Engineer: How does a small protein grip a surface that mixes greasy side chains, acidic groups and exposed loop backbone? Burying the greasy parts pays, but polar groups that lose their water need new partners. Our target is a BP74 N-terminal domain-containing protein from Pseudomonadota.

Target sequence: MSKEYRGVSERGDFHEALQAAIATAKESLPSSLVGWELVSVRGENGGFIQVNSLEVLIRVTSPEIEASEVAYFEVIDSSNKPFIIMLVEAEKIAHARKVINGTEKSKVHVQGLIVKSAESYNPNWSFHLEPSSIGFFEFAIEVCDAAASLVEEDLDSVGGAFLPGNHWCPWSSKLVREVQE

Starting minibinder, 69 residues: REPRLLVDPDGRLLVDLPALGAVNRVIEAKQTSDDFVRVTFEYEGRLMASWLKLRPENRAALDEYRRRQ

Computed backbone of the complex, before any changes:
Amino acid sequence: MSKEYRGVSERGDFHEALQAAIATAKESLPSSLVGWELVSVRGENGGFIQVNSLEVLIRVTSPEIEASEVAYFEVIDSSNKPFIIMLVEAEKIAHARKVINGTEKSKVHVQGLIVKSAESYNPNWSFHLEPSSIGFFEFAIEVCDAAASLVEEDLDSVGGAFLPGNHWCPWSSKLVREVQE
Amino acid sequence: REPRLLVDPDGRLLVDLPALGAVNRVIEAKQTSDDFVRVTFEYEGRLMASWLKLRPENRAALDEYRRRQ
């Protein structure tokens, strides 16, 4: 992963614009080390008002972003077959770790939106949970509980007569351990 | 084992939920297609719902329940 960041100089100064883009990237990243690649440079110079603007766009790719904001967890439900989720938010990753070590005892079940395609990190199943949709619950009053094996068996029906909206909240689910991708 | 439907001697519909280690009375069973039924039940003072596939044994239980109504 990568993300683009923009910096501007009103003095036509490339270094100034670049440093502004890097500073913006550092504000959004947990690491002080930022690797970057130049994407574009655009500018204007001249006119009666003497415009001198320079815009720099950089692409930042950082393995530390991925490591600090992504974690994988094994979930087991009544199907007794590992289901791997990817969490992409620090707060949710911390919550999952509390569930695993036993300090969180209420919101221990996993919910999210079903995506009807396989992911390399979830190799046992033809579907996965959209990482940004994943949450934790104690009891759900929504009608979204089903075994993972039933979801797999009837995946074509998900989002229609079965699990409307692709919302899935298996209350038998248990977070078992944090795993490596 | 997969969750299943049962009918008790009094004609009530029950859902057997191995993950809970419990058999709960079904408050509402809504068949949403030929293949699926959604059941509502009470567990630990809360209303909960789950989806079951209408495998032959579940269809038989649901048919018996409907017949005894």

Analyst: Every structure and binding outcome here is a computer prediction, not a measurement. Each trial mutates the template, meaning the best binder so far.

Engineer: The starting binder has no reliable pose, so its contacts are unknown. Does changing Arg38 to Lys and Phe41 to Leu, both in strand 4, bring stronger binding?

Analyst: No, predicted binding roughly matches the template, which stays. Lys38 rests against target Val143, while Leu41 finds no steady partner.

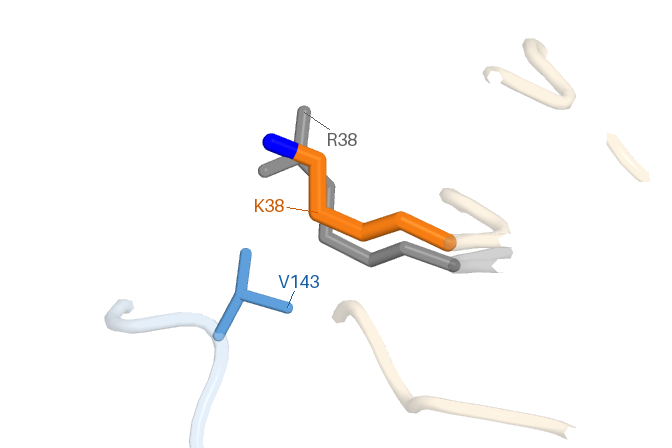
Arg38 to Lys beside target Val143, with the old side chain gray, the new one orange and the target blue. Only one of the repeated predictions is pictured each time, with dashes for its possible hydrogen bonds; the text follows the consensus of the predictions, so the two can differ.

Engineer: Does Arg38 to Trp, with Lys53 to Arg in strand 5, weaken or strengthen the association?

Analyst: It weakens it in the prediction, and both are dropped. Neither design has a dependable pose, so contacts cannot explain why.

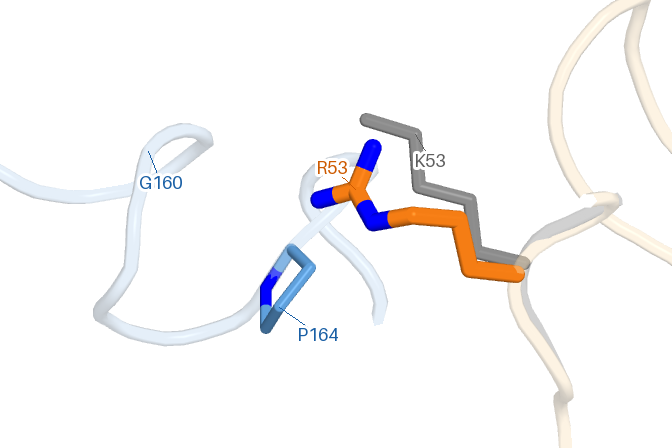
Lys53 to Arg near target Gly160 and Pro164, with the old binder laid onto the new pose.

Engineer: Ala19 sits in a binder loop, its contacts also unknown. Does binding survive Ala19 to His?

Analyst: Yes, and it is predicted to improve, so His19 enters the template. It packs against target Ser78 and Ser172. The larger, polar ring plausibly helps anchor the loop against these small polar residues.

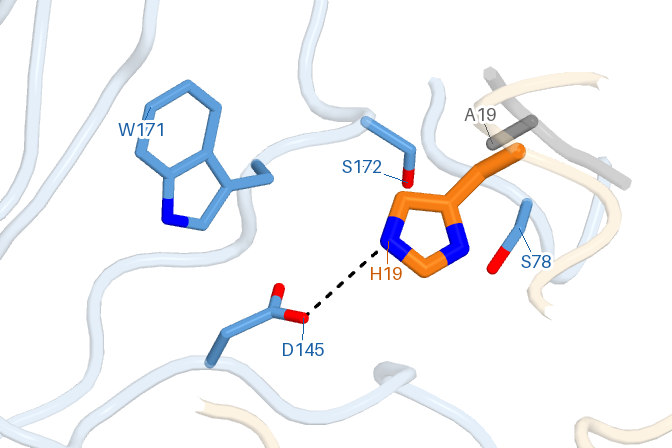
Ala19 to His among target Ser78, Asp145, Trp171 and Ser172.

Engineer: Binder Arg38 now touches target Val143. Binder Trp51, in strand 5, covers target Val143 and Ala161 through Pro164, hydrogen-bonds to the Val143 backbone and pairs backbones with Asp145. Do Arg38 to Val and Trp51 to Tyr bring stronger binding?

Analyst: Yes, modelled binding is stronger, and both are kept. Val38 still meets target Val143. Tyr51 retains target Val143, Phe162, Leu163 and the Asp145 pairing, and hydrogen-bonds to the Ala161 backbone. A ring tipped with a hydroxyl seems suited to that mixed surface, though neither mutation can take sole credit.

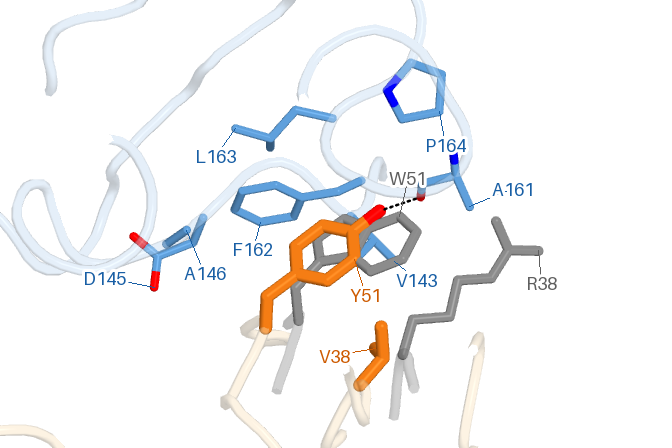
Trp51 to Tyr and Arg38 to Val, with target Val143, Asp145 and Ala161 through Pro164.

Engineer: Given those ring contacts and hydrogen bonds, does Tyr51 to Val weaken or strengthen the association?

Analyst: It greatly weakens predicted binding, and no reliable pose remains. Valine is probably too short to replace the ring. Tyr51 stays.

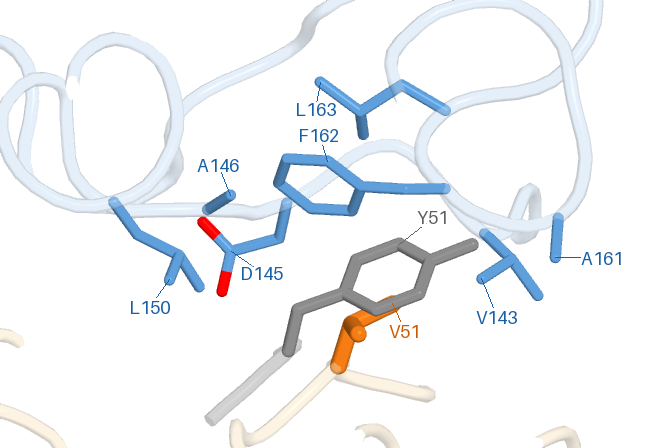
Tyr51 to Val near target Val143, Asp145, Ala161, Phe162 and Leu163.

Engineer: Phe36, in binder strand 4, lies against target Leu150, Asp154 and Phe162. Does binding survive Phe36 to Leu?

Analyst: Yes, computed binding improves, and Leu36 is kept. It holds target Leu150 and Phe162 but leaves Asp154, perhaps sparing that acid a greasy neighbour. Binder Tyr51 gains packing with target Ala146, and binder Lys53 with target Glu153, although binder Asp35 now approaches the like-charged Asp154.

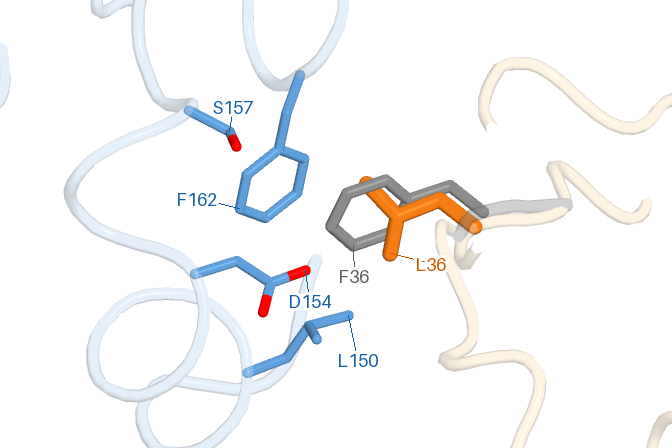
Phe36 to Leu beside target Leu150, Asp154, Ser157 and Phe162.

Engineer: Binder Tyr51 now also hydrogen-bonds to the backbone of target Leu163. Does Tyr51 to Ser give stronger binding than the template?

Analyst: No, predicted binding falls sharply and the pose becomes uncertain, so Tyr51 remains. A hydroxyl apparently achieves little without the ring's reach and packing.

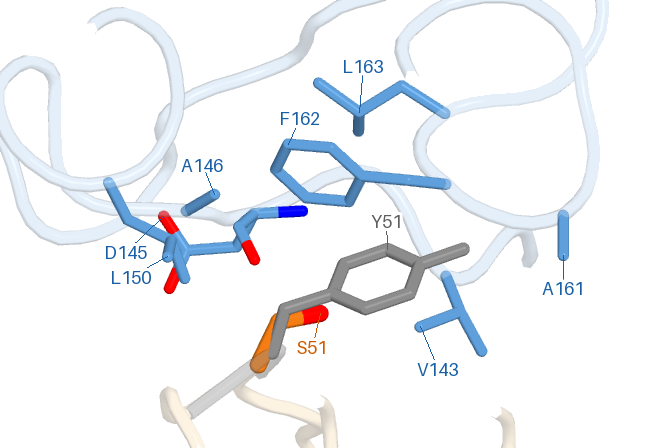
Tyr51 to Ser laid onto the earlier pose, near target Val143, Ala161, Phe162 and Leu163.

Engineer: Binder Arg1, in a loop, only grazes target Ser78, and Tyr51 sits as before. Does Arg1 to His with Tyr51 to Lys weaken or strengthen the association?

Analyst: It weakens it severely in the model, leaving no trustworthy pose, and both are discarded. Losing the ring is the likely cause, given the valine and serine results, but His1 is not tested alone.

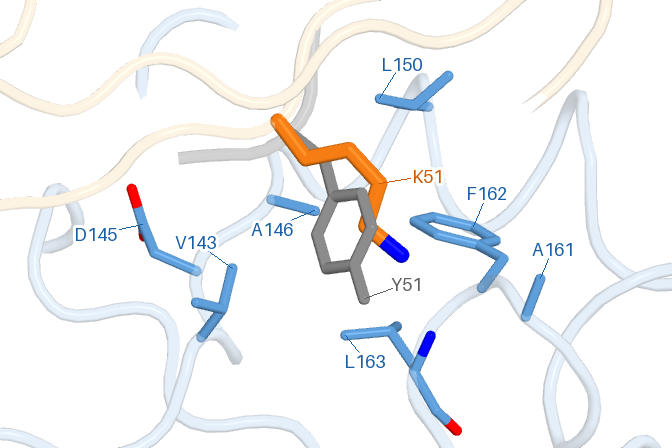
Tyr51 to Lys laid onto the earlier pose, near target Val143, Asp145, Phe162 and Leu163.

Engineer: The binder's loop residue Asp35 lies near target Asp154, and its Tyr43, in strand 4, rests on target Trp171. Does binding survive Asp35 to Leu with Tyr43 to Glu?

Analyst: No, it is predicted to be far weaker, so the template stands. Neither new residue makes a lasting contact, although binder Leu17 reaches target Trp171 and binder Ser50 hydrogen-bonds to the target's Asp145 backbone. Trading an aromatic contact for another acid may outweigh any relief of repulsion, but the effects cannot be separated.

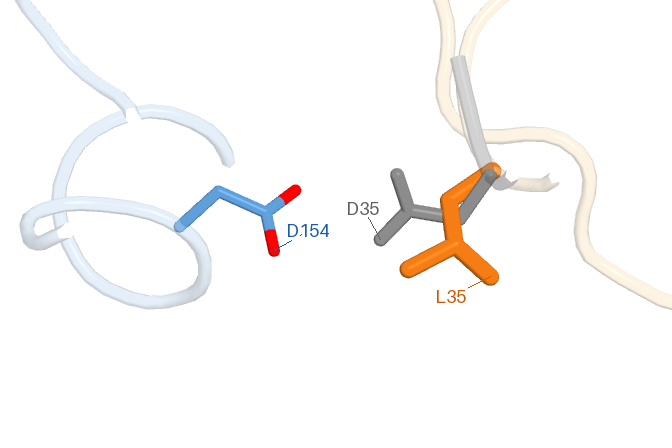
Asp35 to Leu beside target Asp154.

Engineer: Binder His19 touches target Ser78 and Ser172, hydrogen-bonding to the latter's side chain and backbone. Does reverting His19 to Ala bring stronger binding?

Analyst: No, modelled binding weakens, and His19 stays. Alanine still touches target Ser172 but loses Ser78 and the hydrogen bonds. A new bond from binder Ser50 to the target's Asp145 backbone apparently cannot compensate.

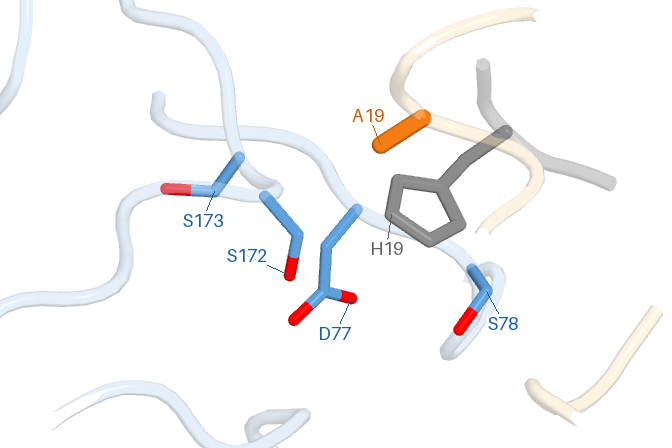
His19 to Ala among target Asp77, Ser78, Ser172 and Ser173.

Engineer: Binder Val38 leans on target Val143. Does Val38 to Ser weaken or strengthen the association?

Analyst: It weakens the predicted association, so Val38 remains. Serine scarcely reaches Val143, suggesting that this spot needs nonpolar surface, which valine or the stem of arginine or lysine can supply.

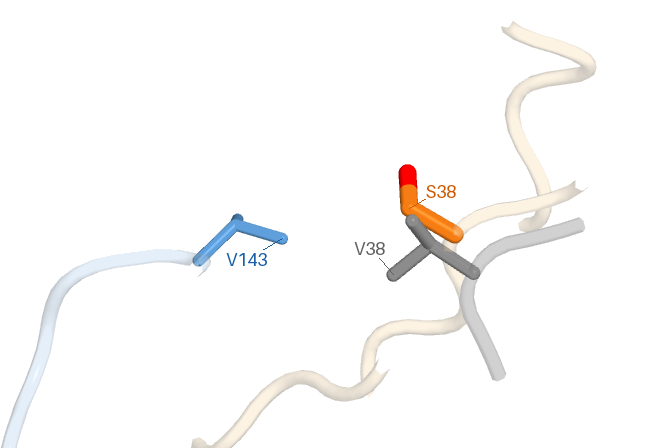
Val38 to Ser beside target Val143.

Engineer: Binder Lys53 lies along target Leu150 and Glu153, forming salt bridges with Glu153 and Asp154. Does binding survive Lys53 to Leu intact?

Analyst: No, computed binding drops steeply, and Lys53 stays. Leucine keeps target Leu150, and binder Met48 gains target Phe139, but the salt bridges vanish. The positive charge probably matters most against this acidic helix.

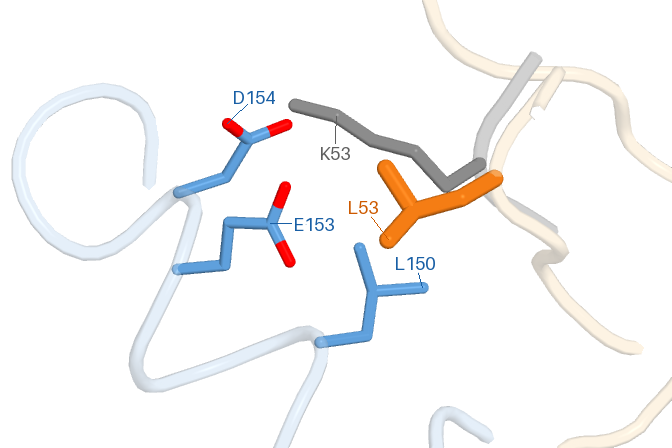
Lys53 to Leu facing target Leu150, Glu153 and Asp154.

Engineer: Arg46, in binder strand 5, contacts target Phe139. Does Arg46 to Lys bring stronger binding?

Analyst: No, predicted binding is about level with the template, which keeps Arg46. Lysine also meets Phe139, so either long side chain seems adequate.

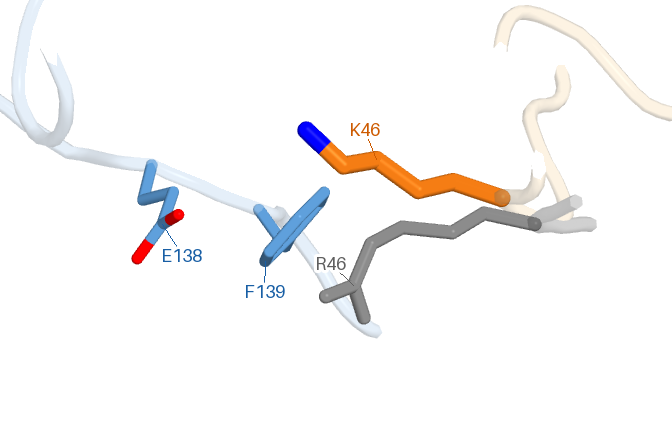
Arg46 to Lys near target Glu138 and Phe139.

Engineer: Binder Asp35 still faces target Asp154, and Met48, in binder strand 5, sits against target Trp171. Does Asp35 to Ser with Met48 to Asn weaken or strengthen the association?

Analyst: It strengthens it in the prediction, and both are kept. Ser35 just brushes Asp154, and Asn48 retains Trp171. Binder His19 exchanges its contact with target Ser78 for one with Trp171. Relief of charge repulsion is plausible, though neither mutation is isolated.

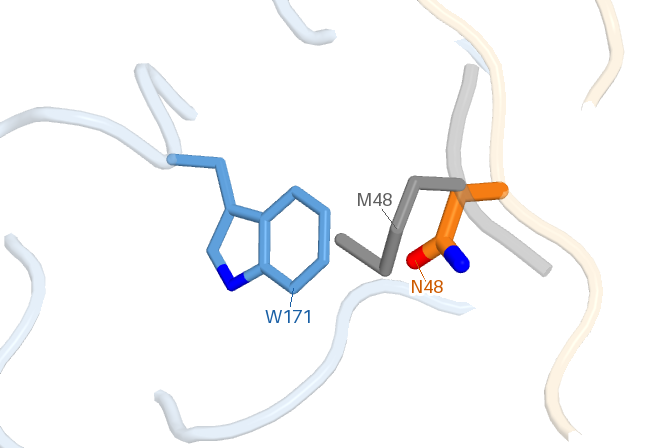
Met48 to Asn beside target Trp171.

Engineer: Leu17, in a binder loop, has no steady target contact, while binder Asn48 touches target Trp171. Does binding survive Leu17 to Pro with Asn48 to Met?

Analyst: Yes, it is expected to improve, and both join the template. Met48 spans target Phe139 and Trp171, as suits a flexible, nonpolar chain. Pro17 makes no steady contact but may reshape the loop, so credit is unresolved. Binder Pro3 replaces Pro18 against target Ser78, and binder Leu20 gains target Ser172. Meanwhile binder Tyr51 loses target Ala146, and binder Glu2 nears the like-charged target Glu153.

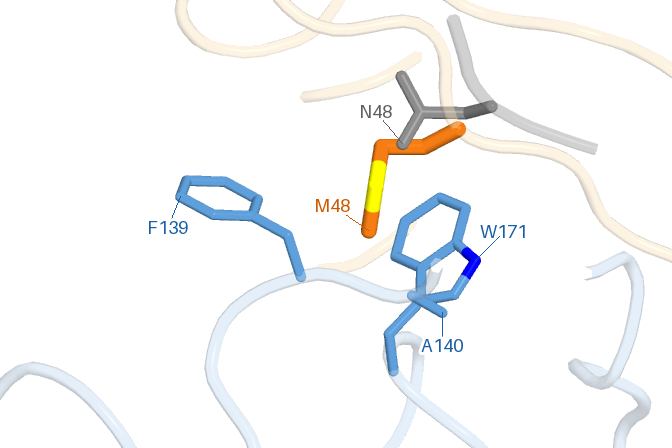
Asn48 to Met among target Phe139, Ala140 and Trp171.

Engineer: Which design is best overall?

Analyst: That last one, with a confident modelled interface and far better predicted binding than the start. It carries Leu17 to Pro, Ala19 to His, Asp35 to Ser, Phe36 to Leu, Arg38 to Val and Trp51 to Tyr.

Final sequence: REPRLLVDPDGRLLVDPPHLGAVNRVIEAKQTSDSLVVVTFEYEGRLMASYLKLRPENRAALDEYRRRQ

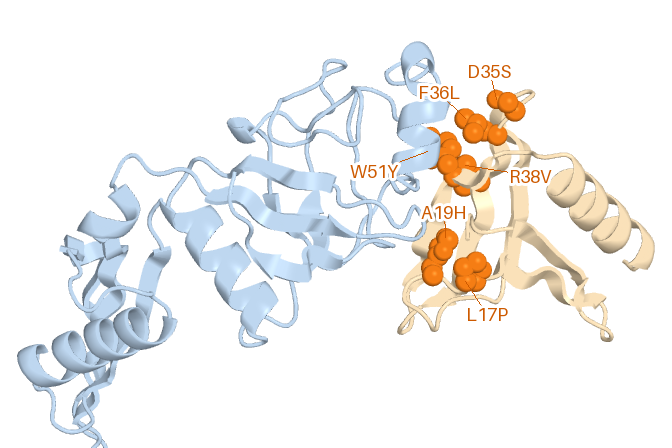
The final complex, with the target pale blue, the binder pale orange and side chains that differ from the start as orange spheres.

Engineer: What does this target want from a binder?

Analyst: The predictions favor a strand that pairs with the target's Asp145 backbone and carries an aromatic ring at position 51, where tyrosine packs against target Val143, Phe162 and Leu163 and hydrogen-bonds to loop backbone. They also strongly favor lysine at 53, facing target Glu153 and Asp154.

Around that core, they favor binder Leu36 and Val38 for nonpolar packing, and His19 beside target Trp171 and Ser172. Binder Phe41, Tyr43, Arg46 and Met48 cover target Phe139 and Trp171, though their individual worth is less certain. The predictions argue against losing the ring at 51 or the charge at 53, against alanine at 19 or serine at 38 and, more tentatively, against acids at 35 or 43.